Researcher: The target is the Nitrosopumilus output domain-containing protein from unclassified Candidatus Hadarchaeia.

Target sequence: MQEAEAKLVRDSFSSVMPYLAYPQELRSLIERTLGESAGIEVFIEGLRQAISAEADTTRKTDGQIFLNELRRRLPK

Starting minibinder: SPARRILRIRVESDTADYEAIAEELRERARDARPGDLVIFDVRLPDGESITVREAPGAPRPDDFFFSDGSVVVLPN

Predicted starting complex, target first:
């Protein structure tokens, strides 16, 4: 993954971290997904799938808040 | 550092308009303090439930984060 893309992911997380119920759990998921992803598009799809599979609505909402913030910051 | 306090507040809404919901929620968080995370469990008129988050004293204090990832920013 490009350094600029990884920075965008981490900056997006930092921006919304105060609004997350379980920020350390989401951070761990993000870092694992970054390590598995060749590019930002693969990262977003991988995270979307993990969020979709999450049964706990509080953790699911954490992921949705982050993903929406990341998508808002993507170049068009 | 001390553990962050998370407040859970249940609200029944007679509208599904996110801006109107956020305006009402601002009035209901009177016990919240800087450093808290407030999670509102909101019942919509159709019986669907959503959650909304607010973090008083965080850098985006007028932002309400909805469970689909969207954000409402109320004017001061």
């Amino acid at each position: 993954m490009q350094e600029a893309e990884a920075k965008l992911v981490r900056d997006s997380f930092s921006s919304v971290m105060p609004y997350l119920a379980y920020p350390q759990e989401l951070r761990s998921l993000i870092e694992r997904t970054l390590g598995e992803s060749a590019g930002i598009e693969v990262f977003i799809e991988g995270l979307r799938q993990a969020i979709s599979a999450e049964a706990d609505t509080t953790r699911k909402t954490d992921g949705q808040i982050f993903l929406n913030e990341l998508r808002r910051r993507l170049p068009k | 550092s001390p553990a962050r306090r998370i407040l859970r507040i249940r609200v029944e809404s007679d509208t599904a308009d996110y801006e109107a919901i956020a305006e009402e929620l601002r009035e209901r968080a009177r016990d919240a303090r800087p450093g808290d995370l407030v999670i509102f469990d909101v019942r919509l008129p159709d019986g669907e439930s959503i959650t909304v988050r607010e973090a008083p004293g965080a850098p985006r204090p007028d932002d309400f984060f909805f469970s689909d990832g969207s954000v409402v920013v109320l004017p001061n």

Modeller: All structures here, and the binding outcomes drawn from them, are computed rather than measured.

Researcher: The binder's Ile6, on strand 1, rests against target Ala21. How does Ile6Val affect the bound state?

Modeller: Its predicted stability is about the same, so Ile6 stays. The shorter valine loses that contact, which suggests it contributes little.

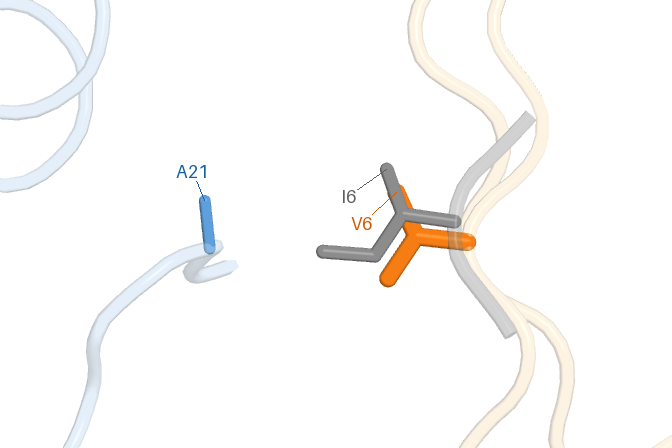
Ile6Val beside target Ala21, with the old side chain gray, the new one orange and the target blue. Here and below, any dashes link polar atoms that lie close in one sampled model; some don't hold up in repeat predictions, and the text doesn't count them.

Researcher: Thr51, on strand 3, grazes target Thr61. Is binding up, down or flat after Thr51Ser?

Modeller: Up, in the prediction, making this the running best. Serine keeps the hydroxyl and drops a methyl, but touches Thr61 just as lightly, so contacts don't explain the gain.

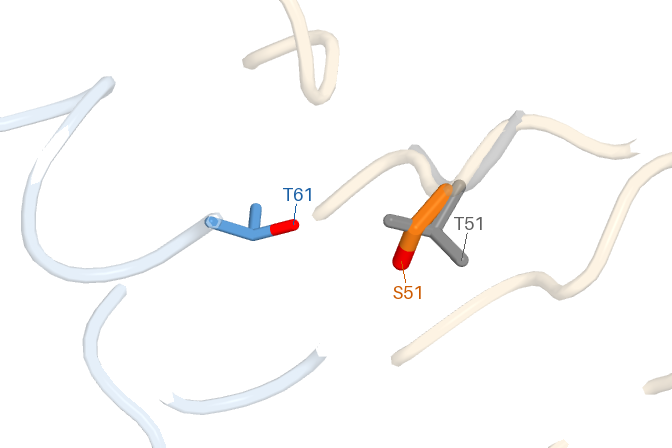
Thr51Ser beside target Thr61.

Researcher: Arg53, on strand 3, hydrogen-bonds to the target backbone at Tyr19 and Thr58, lies against Thr61 and Ile65, and salt-bridges Asp62. On binder strand 5, Gly69's backbone hydrogen-bonds to target Asn68. Could Arg53Phe with Gly69Asp weaken the interaction?

Modeller: Yes, predicted binding falls sharply, and no reliable pose emerges. Phenylalanine cannot make arginine's polar bonds, and aspartate may not fit glycine's place; either could be responsible.

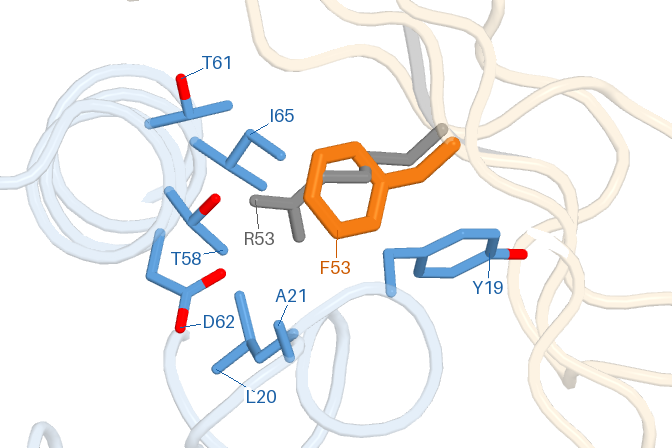
Arg53Phe laid onto the earlier pose, near target Tyr19, Thr58, Thr61, Asp62 and Ile65.

Researcher: Val71, on strand 5, just reaches target Arg72. Does Val71Trp leave binding unchanged?

Modeller: No, modelled binding goes down. Tryptophan leans on Arg72, but binder Ser67 leaves target Thr61, perhaps because the bulky ring shifts the binder.

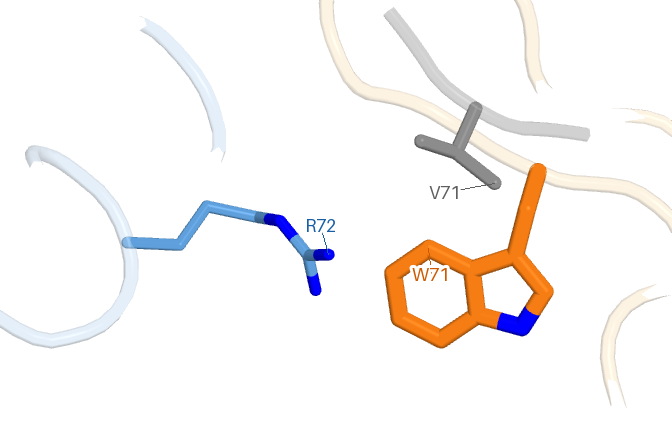
Val71Trp beside target Arg72.

Researcher: Ile39, on strand 2, brushes target Ala21. Is Ile39Val an improvement or a regression over the running best?

Modeller: A predicted regression. Valine makes no lasting target contact; the missing methyl may have supported the interface edge or the binder's own packing.

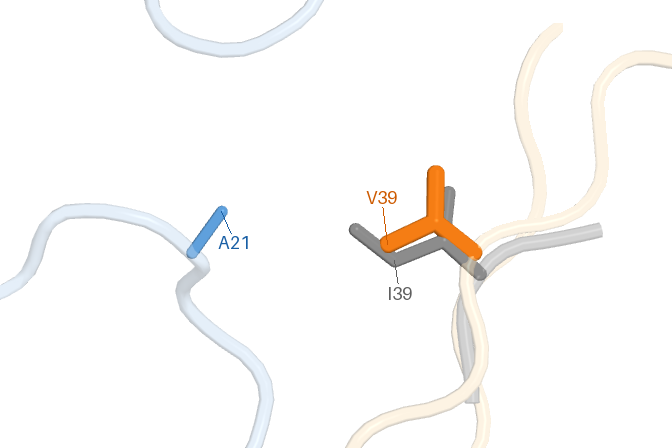
Ile39Val beside target Ala21.

Researcher: Phe66, on strand 4, lightly touches target Ile65. What does Phe66Trp do to the bound state?

Modeller: It is predicted to be destabilised. Tryptophan loses that touch, and its double ring may fit the binder less well.

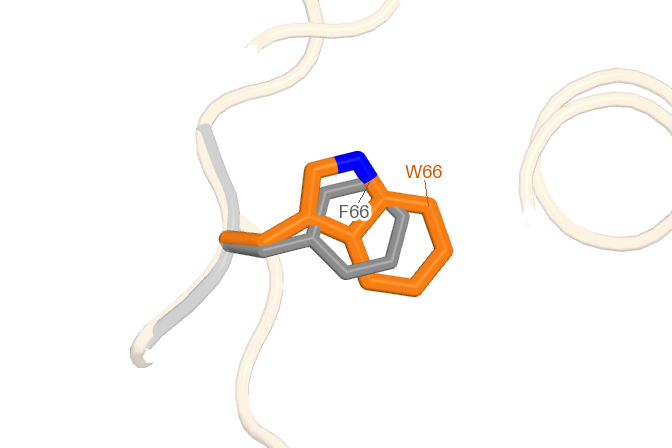
Close-up of Phe66Trp.

Researcher: Arg53 again, with its bonds to target Tyr19, Thr58 and Asp62: up, down or flat after Arg53His?

Modeller: Computed binding goes up, and this becomes the running best. Histidine keeps the Tyr19 backbone bond and the packing against target Thr61 and Ile65. The Thr58 bond and Asp62 salt bridge go, as does binder Ala55's contact with target Pro18. A compact ring may supply the essential contacts with less flexibility to lose on binding.

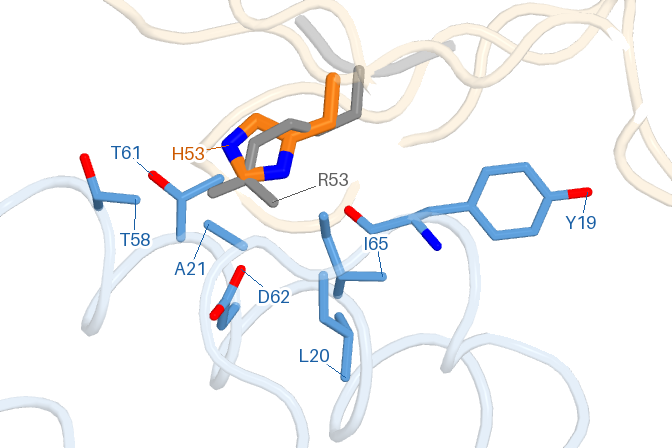
Arg53His among target Tyr19, Thr58, Thr61, Asp62 and Ile65.

Researcher: Neither Ser13, in a loop, nor Glu54, on strand 3, consistently contacts the target. Does Ser13Ala with Glu54Leu leave binding unchanged?

Modeller: No, predicted binding rises, and both join the running best. Neither new residue engages the target, so the gain is unexplained by contacts.

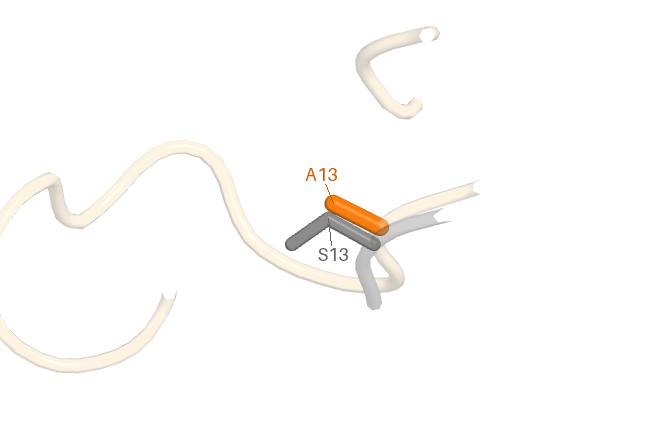
Close-up of Ser13Ala.

Researcher: Loop residue Ala55 sits against target Tyr19. Is Ala55Ile an improvement or a regression?

Modeller: A large predicted regression. Isoleucine reaches target Pro18 and Tyr19, but binder Ala58 loses both. Binder Arg8 gains a hydrogen bond to target Tyr22, while binder Arg4 loses one to target Ala21's backbone. The added bulk probably displaces the loop.

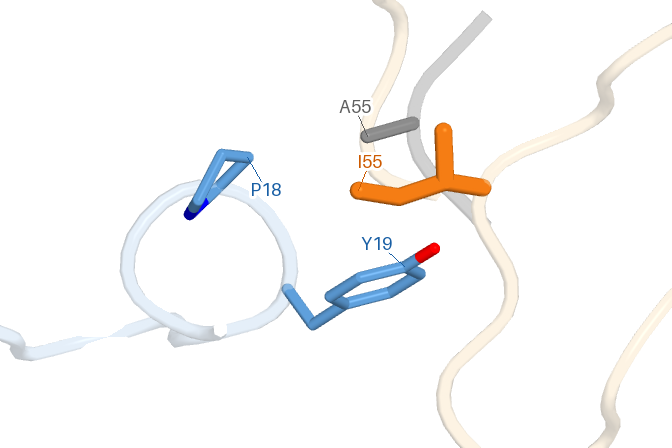
Ala55Ile beside target Pro18 and Tyr19.

Researcher: Leu37, on strand 2, contacts target Tyr19 and Ala21, and the binder's loop residue Ser67 meets target Thr61. How does Leu37Ile with Ser67Asn affect the bound state?

Modeller: The modelled complex is destabilised, despite new contacts from binder Arg4, Arg8 and Arg60. Isoleucine keeps Tyr19 but trades Ala21 for target Leu20; asparagine keeps Thr61. Altered branching may spoil the fit, though the two mutations aren't separated.

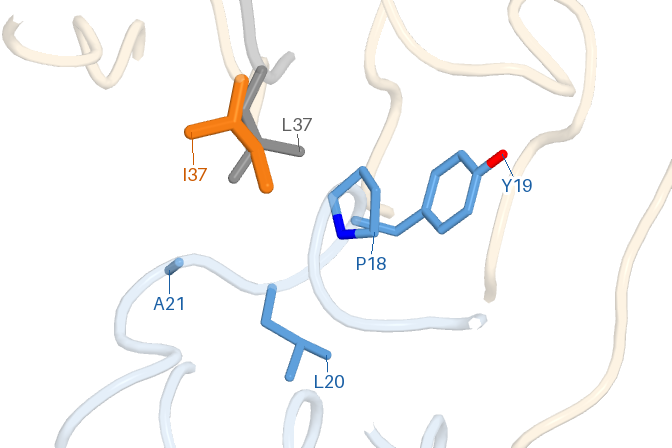
Leu37Ile beside target Pro18, Tyr19, Leu20 and Ala21.

Researcher: Starting from those same leucine and serine contacts, could Leu37Tyr with Ser67Arg weaken the interaction?

Modeller: Yes, it is expected to weaken greatly, with no dependable bound arrangement. Both replacements are larger, and either might crowd the interface.

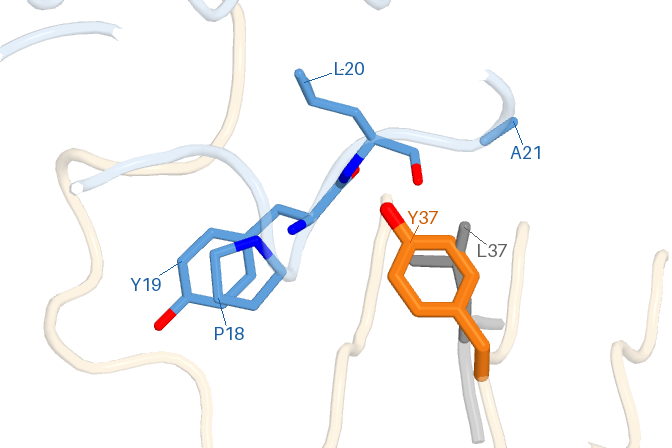
Leu37Tyr laid onto the earlier pose, near target Pro18, Tyr19, Leu20 and Ala21.

Researcher: Does Ser67Tyr alone, replacing the serine against target Thr61, leave binding unchanged?

Modeller: No, predicted binding drops steeply. Tyrosine lies against target Gln64 instead. Binder Ile6 gains contact with target Ala21, but binder Arg4 loses its bond there, and binder Arg60 loses its salt bridge to target Glu69. The ring may tilt the whole binder.

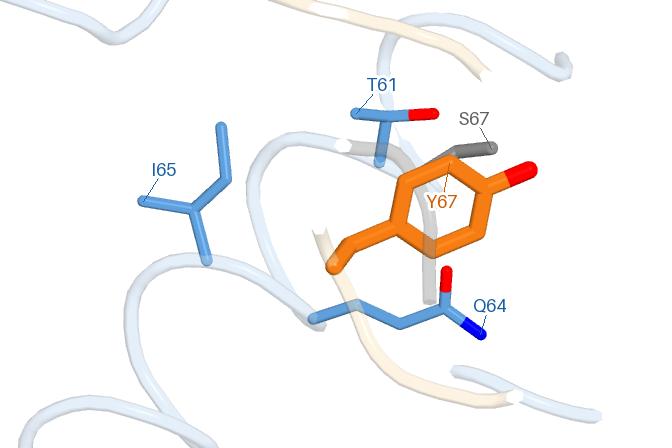
Ser67Tyr near target Thr61, Gln64 and Ile65.

Researcher: Phe66 now has no persistent target contact. Is Phe66Tyr an improvement or a regression?

Modeller: Neither; it is predicted to perform on par, so Phe66 stays. Tyrosine grazes target Ile65, and binder Ile6 meets target Ala21. A single ring seems better tolerated here than tryptophan's pair.

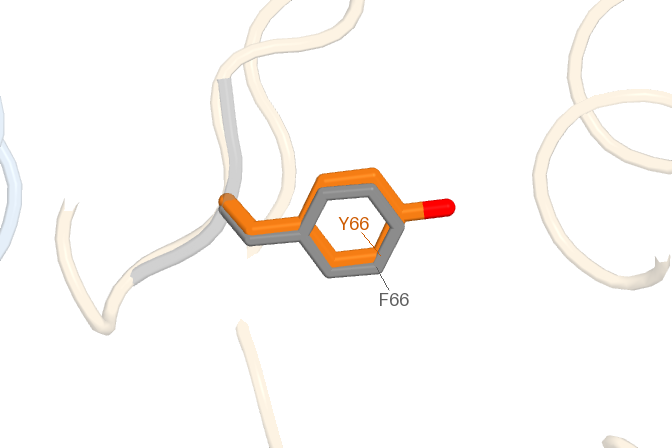
Close-up of Phe66Tyr.

Researcher: His53 bonds to target Tyr19's backbone and touches Thr61 and Ile65; the binder's loop residue Pro59 skims target Pro18 and Tyr19. How does His53Tyr with Pro59Asn affect the bound state?

Modeller: It is strongly destabilised in the prediction, leaving the binder's placement uncertain. Tyrosine may be too large to reproduce histidine's bond, or losing proline may loosen the loop.

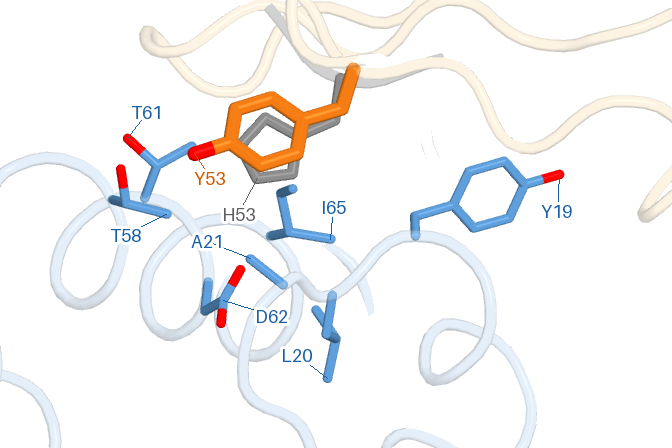
His53Tyr near target Tyr19, Thr61 and Ile65.

Researcher: Phe65, on strand 4, nestles against target Tyr19 and Ile65, while binder Val71 now brushes target Asn68. Up, down or flat after Phe65Val with Val71Thr?

Modeller: Far down, as modelled. Val65 keeps both partners, Thr71 loses its touch, and binder Arg60's salt bridge to target Glu69 breaks. Valine probably underfills the ring's space, though threonine may share the blame.

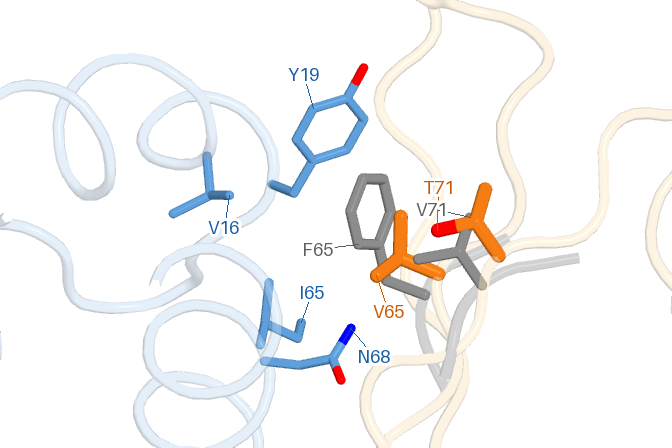
Phe65Val and Val71Thr near target Val16, Tyr19, Ile65 and Asn68.

Researcher: Loop residue Ala58 tucks against target Pro18 and Tyr19. Could Ala58Trp weaken the interaction?

Modeller: Yes, severely, by prediction. Tryptophan keeps Pro18 and makes a backbone hydrogen bond to Tyr19, but binder Arg60 loses its own bond there and its bridge to target Glu69. The ring likely pushes the loop aside.

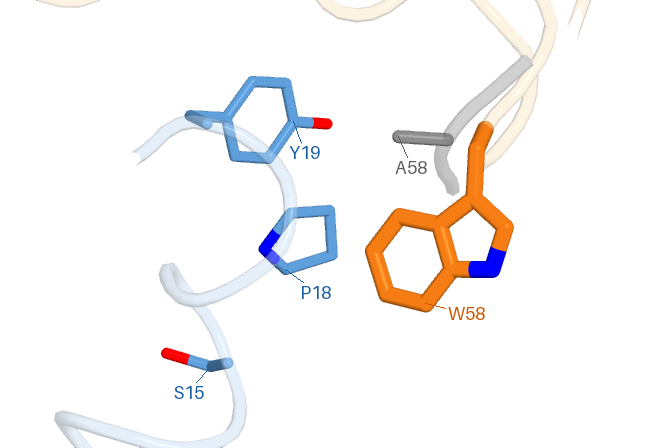
Ala58Trp near target Ser15, Pro18 and Tyr19.

Researcher: Loop residues Ala13 and Arg30 lack stable target contacts. Does Ala13Ser with Arg30Ala leave binding unchanged?

Modeller: Yes, computed binding is about level, and neither is kept. Neither engages the target. Restoring serine without evident cost hints that Glu54Leu drove the earlier gain, although Arg30Ala could mask a loss.

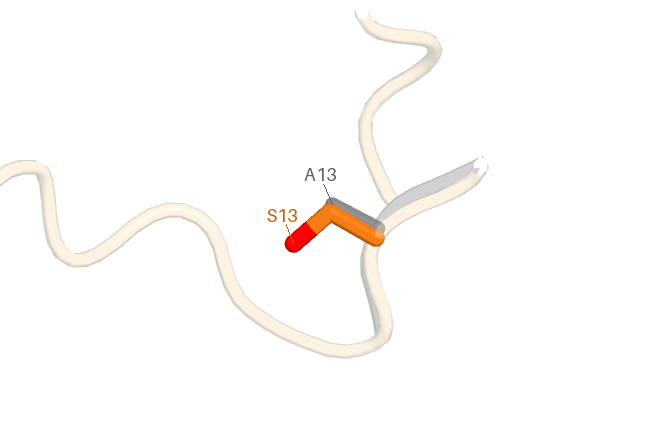
Close-up of Ala13Ser.

Researcher: Back at Ala58, against target Pro18 and Tyr19, is Ala58Tyr an improvement or a regression?

Modeller: A large predicted regression. Tyrosine touches the same two residues, so contacts alone don't explain it. As with tryptophan, the space may be too tight for a ring.

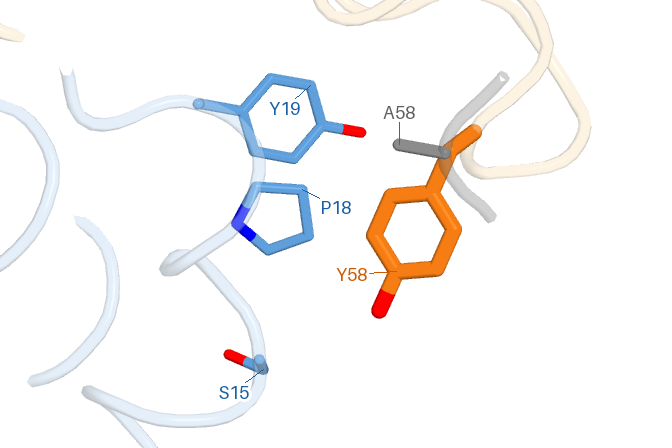
Ala58Tyr near target Ser15, Pro18 and Tyr19.

Researcher: Which design is best overall?

Modeller: The one carrying Ser13Ala, Thr51Ser, Arg53His and Glu54Leu. It is predicted to bind far better than the start, with a confidently modelled interface.

Final sequence: SPARRILRIRVEADTADYEAIAEELRERARDARPGDLVIFDVRLPDGESISVHLAPGAPRPDDFFFSDGSVVVLPN

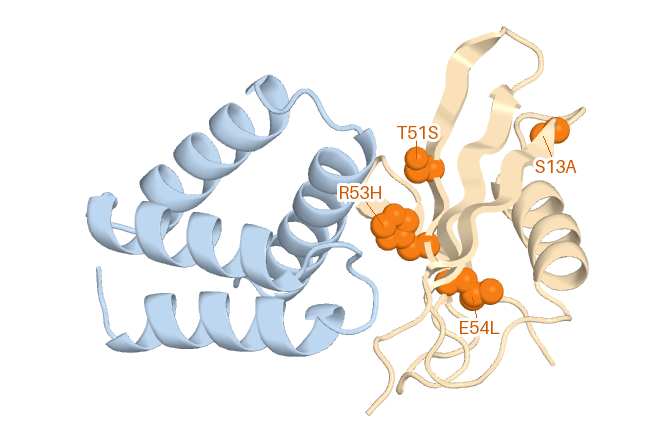
The final complex, target pale blue and binder pale orange, with side chains changed from the start as orange spheres.

Researcher: What does this target want from a binder?

Modeller: The predictions favor a close fit to the target's Pro18 to Ala21 loop and its helical face around Thr61 and Ile65. Binder Arg4 hydrogen-bonds to that loop's backbone, and binder Leu37 supplies hydrophobic packing. Two binder residues span both surfaces: a compact hydrogen-bonding histidine at 53 and, apparently, a large hydrophobic ring at 65. Binder Arg60 offers positive charge to target Glu69, a pairing lost in several poor variants, while binder Gly69's backbone meets target Asn68.

They also favor small binder residues around these anchors: serine at 51 and 67, alanine at 55 and 58. They disfavor bulk at 55, 58 and 67, tryptophan at 66 or 71, and shortening Ile39. Phenylalanine or tyrosine at 53 and replacements for Leu37 look risky, though they appear only in paired mutations. On this surface, a contact gained through extra bulk often costs others elsewhere.